# Side chains at the interface of a minibinder and an M15 metallopeptidase

The starting design was a 64-residue minibinder that laid its second and third helices against a largely helical surface of an M15 family metallopeptidase from Neisseriales. Binding was never measured; all structures and effects described here were computed predictions.

Target sequence: MSSRELKDLHASIRGLAEQFIAEANATLQQQTPALEVRLTCTWRPQSEQNALYAQGRTKQGPKVTWTQSSAHNTDLPETPHGDAEALDVGVFENGKYLQGNNARELGFYLSLGPIGERFGFVWGGRWKTPDYPHYERKEWRTAR

Starting binder: MLTKKDEKKLKKHVKKLAKEAGDPEAEKILDEQRKELWEAHSNNVPLETMLEIAEQVAKRNFKQ

Predicted starting complex, target first:
Amino acid sequence: MSSRELKDLHASIRGLAEQFIAEANATLQQQTPALEVRLTCTWRPQSEQNALYAQGRTKQGPKVTWTQSSAHNTDLPETPHGDAEALDVGVFENGKYLQGNNARELGFYLSLGPIGERFGFVWGGRWKTPDYPHYERKEWRTAR
Amino acid sequence: MLTKKDEKKLKKHVKKLAKEAGDPEAEKILDEQRKELWEAHSNNVPLETMLEIAEQVAKRNFKQ
């Protein structure tokens, strides 16, 4: 079962993630007070990552990931242990999750990218196939 | 923070995206989304990001 908890993040990024989320909230709420930025994923078990990878390959549905080796579970893939080296954010308005399906909603997600980068995260929004909610620890594949 | 010149650049970019989409409804749909984009984000989002948002909206609505 995946986590949304700061404590399941790698220790090196917990404080940075907390500061990023706080600044993201302050930034969006300054222009639209009803907005809220929440963590929507930190740790994800390997079994769940494998299921996501199977979509558009051996299971019905669109492809949603290009890897079975997830930054969301780098050390203890089936047991949360503070080893998630990535996080996903969600933007909510009056408690409603905004999926980024129009220009207004997508703009909220894209405005957060530079904020996360200032705290040292690699933002998935820069990728060839963008993943705008996704942020990961720099060099997580080699930084153990 | 964005200027009238920046708005004109965004409008020009959206017309280009609509032409590339080839759909008779594309100009109307993308211009409506551009107006929402401008209203929501022109004070806080740089032009480069506004252009990227317009491109993603076009891809999601008209990409084959």

Binder helix 2 lay along target Ala103, Arg104, Gly107 and Phe108, while helix 3 covered target Leu106 and Leu110 and reached Tyr132. In the connecting loop, binder Asn44 formed a hydrogen bond with target Gln31. Each round altered the best design so far, called the current lead.

## The two-helix face

Round 1 made the change T49K in helix 3, where threonine had rested against target Leu110. The variant was predicted to underperform the starting design in binding, and was dropped. It could not be placed reliably on the target, perhaps because a long, charged lysine was ill suited to a nonpolar neighbour.

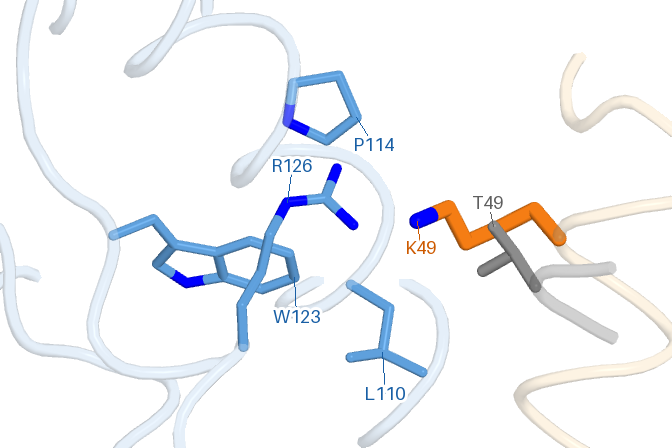
T49K is shown with the old side chain gray, the new one orange, and target Leu110, Pro114, Trp123 and Arg126 blue. Only one of the repeated predictions is pictured each time, with dashes for its possible hydrogen bonds; the text goes by what most predictions agree on, which may be fewer bonds.

Round 2 combined H41L/V57L. Binder His41 had hydrogen-bonded to the backbone of target Arg104 and touched Gly107 and Phe108, while binder Val57 had met target Ala103. The pair was predicted to be strongly affinity-enhancing, and the variant became the current lead.

Leu41 lay against target Gly107, Phe108 and Ser111, and Leu57 stayed on target Ala103. The binder shifted, gaining hydrogen bonds from its backbone at Glu39 and Ser42 to target Gln31, while its Gln33 lost a hydrogen bond and its Thr49 left target Leu110. Leucine probably suited this largely nonpolar surface, although neither change could be credited alone.

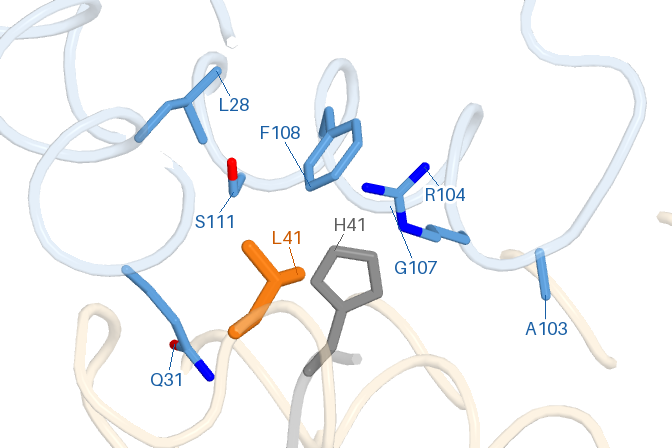
H41L is shown with target Gln31, Arg104, Gly107, Phe108 and Ser111.

Round 3 tried L41F/N44V, replacing the leucine beside target Gly107, Phe108 and Ser111 and the loop asparagine that now touched target Thr27 and Gln30. In the model, these changes rendered the binder far less potent than the current lead, and they were discarded. No dependable arrangement emerged. The aromatic ring may have crowded the target helix, but the valine could also have contributed.

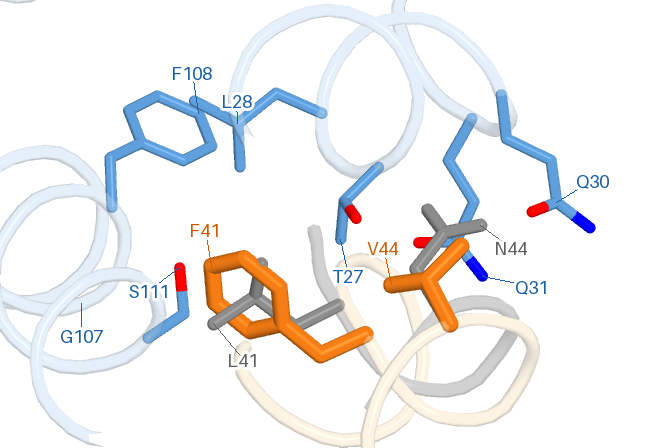
L41F/N44V is shown with target Thr27, Gln30, Gly107, Phe108 and Ser111.

Round 4 tested Q33N/L41F, pairing the same replacement of Leu41 with a shortening of binder Gln33, which had touched target Ala103. Predicted binding fell far short of the current lead, and the binder's position was again uncertain. Both rejected variants shared Phe41, which suggested excess bulk there, though that change was never tested alone.

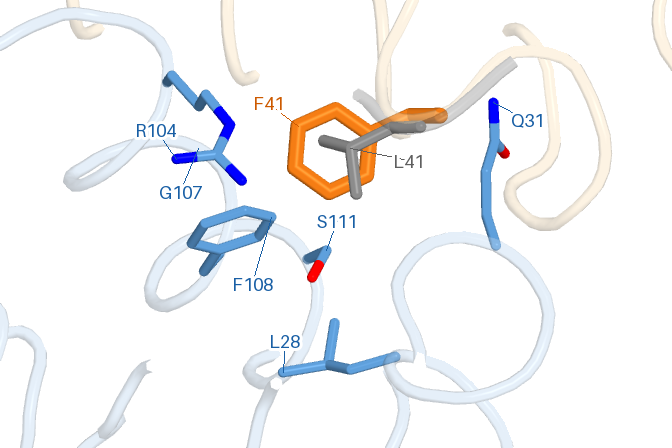
L41F is shown with target Leu28, Gln31, Gly107, Phe108 and Ser111.

Round 5 introduced T49W where threonine now only grazed target Ser111 and Pro114. The change was computed to be strongly affinity-reducing and was not kept. Tryptophan reached target Pro114 and Ile115, while binder Asn44 lost touch with target Gln30. Together with the lysine result, this suggested that position 49 preferred a small residue, even when a larger one could make new contacts.

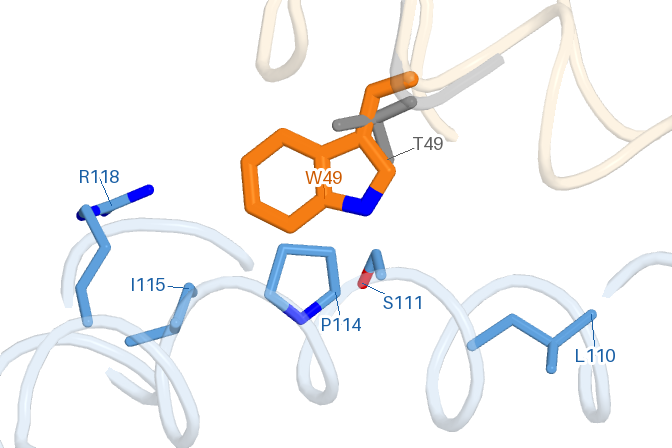
T49W is shown with target Ser111, Pro114, Ile115 and Arg118.

Round 6 made A40L in helix 2, where alanine had touched target Phe108. The prediction was for a more potent binder, and this variant became the current lead. Leu40 spanned target Phe108 and Arg104. Binder Glu36 and Leu37 also met that arginine, and Leu37 took over from Leu41 against target Gly107. The longer side chain probably filled space between the aromatic ring and the arginine, whose hydrocarbon stem can serve as a nonpolar surface.

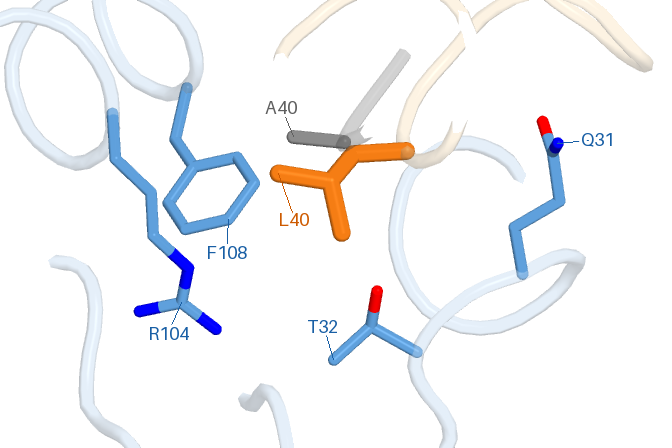
A40L is shown with target Gln31, Thr32, Arg104 and Phe108.

## The loop and the end of helix 2

Round 7 placed N43D in the loop. Binder Asn43 had leaned on target Gln31 and shared a backbone hydrogen bond with it. The variant was predicted to underperform the current lead by a wide margin and was set aside, with no reliable placement. Aspartate is nearly the same shape as asparagine, so the likely cause was the new negative charge or the loss of the side-chain amide.

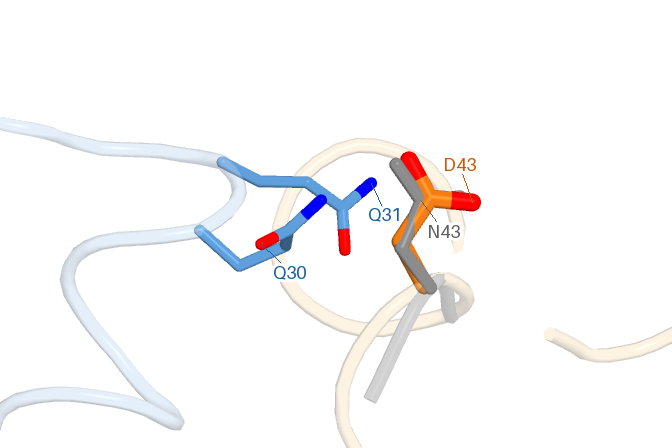
N43D is overlaid on the earlier design's pose beside target Gln30 and Gln31.

Round 8 combined E39L/L40R. The backbone of binder Glu39 had hydrogen-bonded to target Gln31, and binder Leu40 had covered target Arg104 and Phe108. The pair was modelled as strongly affinity-reducing and was rejected. The new contacts could not be established. An arginine beside target Arg104 may have been repelled, but its effect could not be separated from that of losing the glutamate.

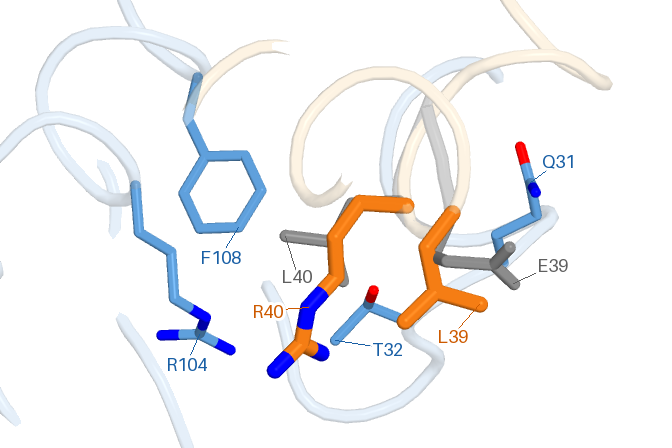
E39L/L40R is overlaid on the earlier design's pose beside target Gln31, Thr32, Arg104 and Phe108.

Round 9 tried N44I, where asparagine had contacted target Thr27 and Gln30. The binder was expected to be about as potent as the current lead, which was retained. Isoleucine additionally reached target Leu28 and Gln31, and hydrogen bonds appeared elsewhere to target Gln30 and Tyr132. However, binder Glu36 and Leu37 lost their hold on target Arg104, so gains and losses may have cancelled.

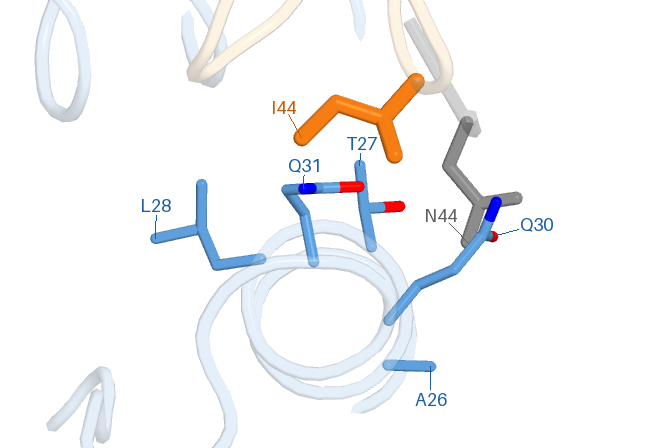
N44I is shown with target Thr27, Leu28, Gln30 and Gln31.

Round 10 made L41N. The leucine had sat against target Phe108 and Ser111, with a backbone hydrogen bond to target Gln31. In predicted binding the variant trailed the current lead badly, and it was dropped. It found no well-defined seat on the target. Because asparagine is close to leucine in size but polar, position 41 appeared to need nonpolar character.

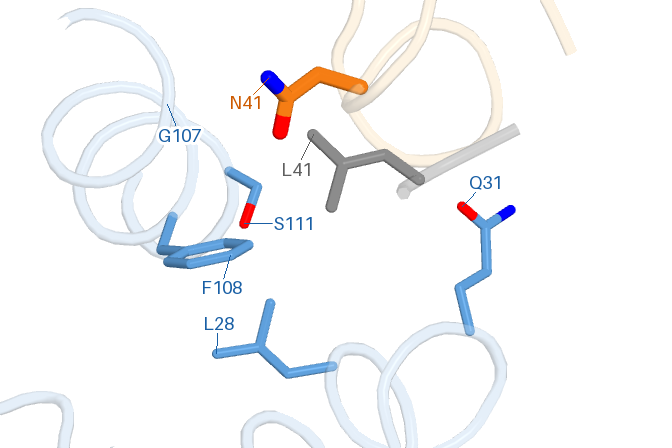
L41N is shown with target Leu28, Gln31, Gly107, Phe108 and Ser111.

## Helix 3 and its neighbours

Round 11 introduced R60M near the end of helix 3, where arginine had lain against target Leu106. The change was predicted to be strongly affinity-reducing and was not adopted. The modelled complex was too uncertain to assign contacts. Methionine preserves a long, flexible chain, so the result hinted that arginine's charged tip mattered.

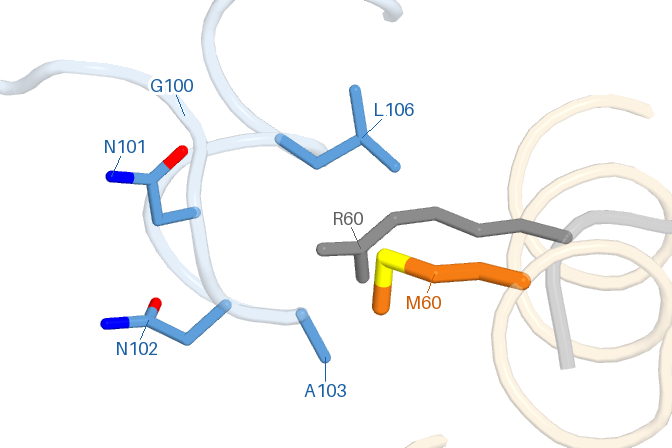
R60M is shown with target Gly100, Asn101, Asn102, Ala103 and Leu106.

Round 12 tested R60S at the same contact with target Leu106. The computed result was a far less potent binder, and the current lead stood. Again no trustworthy placement emerged. Serine is polar, but it carries no charge and probably lacked the reach to stand in for arginine.

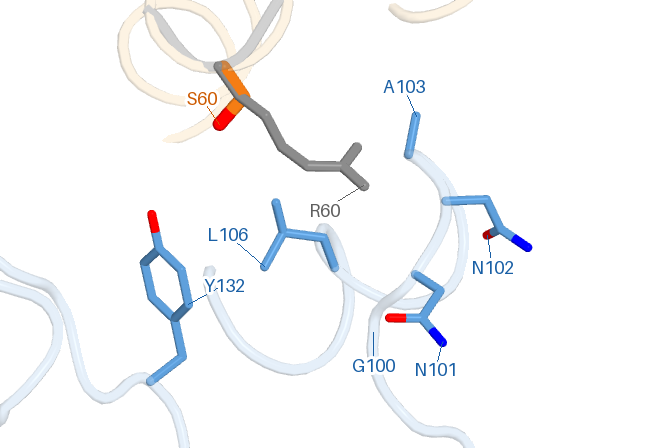
R60S is overlaid on the earlier design's pose beside target Gly100, Asn101, Leu106 and Tyr132.

Round 13 made R60F, exchanging the arginine beside target Leu106 for an aromatic residue. This variant was predicted to bind far more weakly than the current lead and was discarded. Phenylalanine touched target Asn102 and Leu106, while binder Leu57 lost target Leu110.

Every replacement of Arg60 had removed a charged, hydrogen-bonding group, which may have favored the nearby target loop; in the starting design this arginine had bonded to the backbone of target Gly100. Its contacts in the current lead did not by themselves explain the preference.

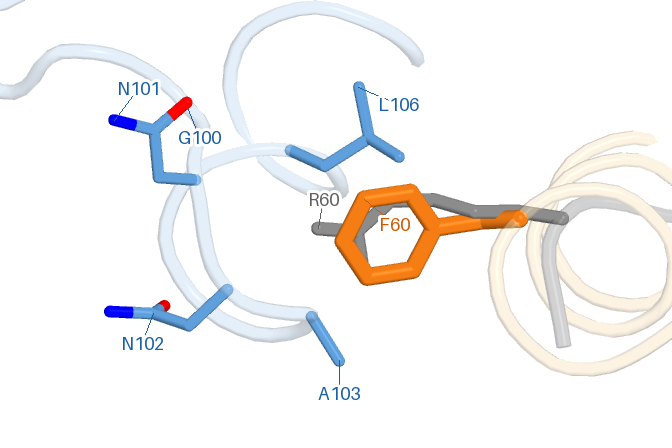
R60F is shown with target Gly100, Asn102, Ala103 and Leu106.

Round 14 introduced E52F, replacing a glutamate that had formed a salt bridge with target Arg126. The change was predicted to be affinity-enhancing and was carried into the current lead. Phenylalanine settled against target Trp123 and Arg126. An exposed salt bridge often contributes little because water competes for both charges, and a ring able to lie against both tryptophan and arginine plausibly offered more.

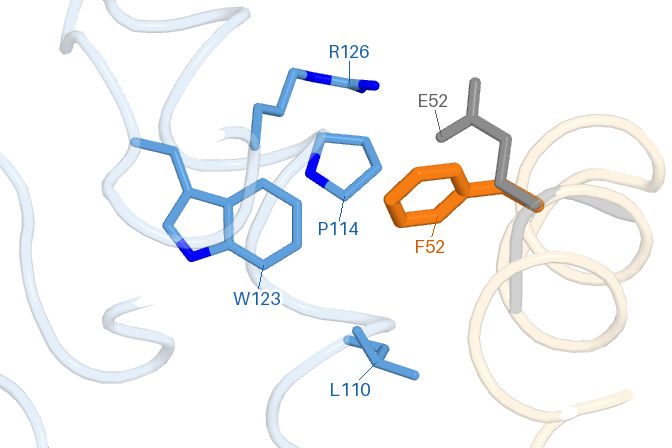
E52F is shown with target Leu110, Pro114, Trp123 and Arg126.

Round 15 combined L41V/I53V. Binder Leu41 had touched target Ser111 and made a backbone hydrogen bond to Gln31, while binder Ile53 had covered target Leu110 and Ser111. The changes were expected to leave the binder far less potent and were not kept. Its position on the target was unresolved. Each valine removed a carbon and may have left a gap, although the loss could not be assigned to either one.

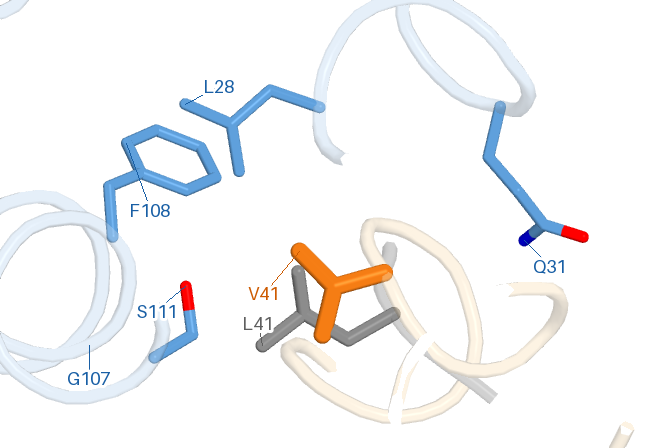
L41V is shown with target Leu28, Gln31, Gly107, Phe108 and Ser111.

Round 16 made L57A, where leucine had bridged target Ala103, Leu106 and Leu110. The variant greatly underperformed the current lead in predicted binding and was rejected. Alanine kept no consistent contact with the target, though binder Phe52 gained one with target Leu110. A methyl group was probably too short to cover this nonpolar patch.

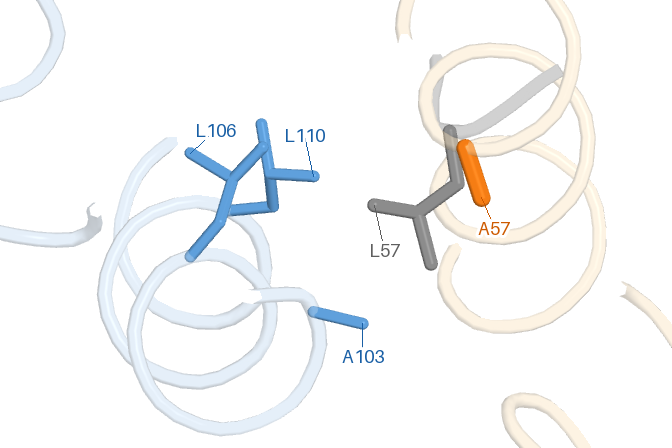
L57A is shown with target Ala103, Leu106 and Leu110.

## The interface as a whole

The best design in the series was that of round 14. It carried A40L/H41L/E52F/V57L, had a confidently modelled interface, and was predicted to bind far better than the start.

Its sequence: MLTKKDEKKLKKHVKKLAKEAGDPEAEKILDEQRKELWELLSNNVPLETMLFIAEQLAKRNFKQ

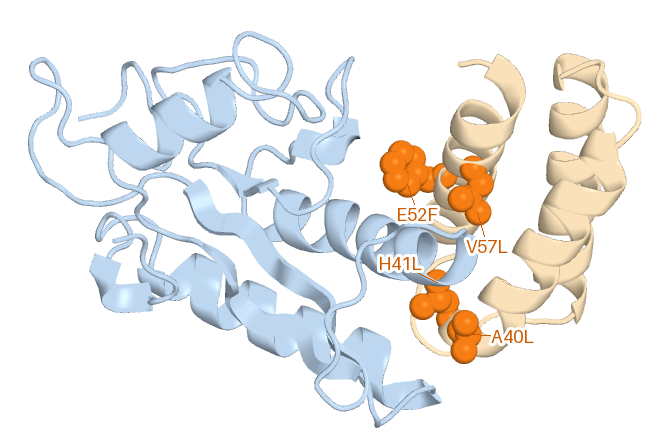
The whole final complex is shown with the target pale blue, the binder pale orange, and side chains differing from the start as orange spheres.

The predictions favored medium-sized aliphatic side chains along the target helix from Ala103 to Ser111: leucine at binder positions 40, 41 and 57 and, less certainly, isoleucine at 53. At the edges, they favored phenylalanine at binder position 52 against target Trp123 and Arg126, and arginine at 60 beside target Leu106. Around target Gln31, the preferred binder offered backbone hydrogen bonds and a neutral Asn43, while its position 44 accepted either asparagine or isoleucine.

The predictions disfavored large side chains at binder position 49, a polar residue at 41, a negative charge at 43, truncation at 57 and loss of arginine at 60. Paired changes also cast doubt on phenylalanine or valine at 41 and arginine at 40. Added bulk appeared useful only where its shape and chemistry matched the target surface opposite.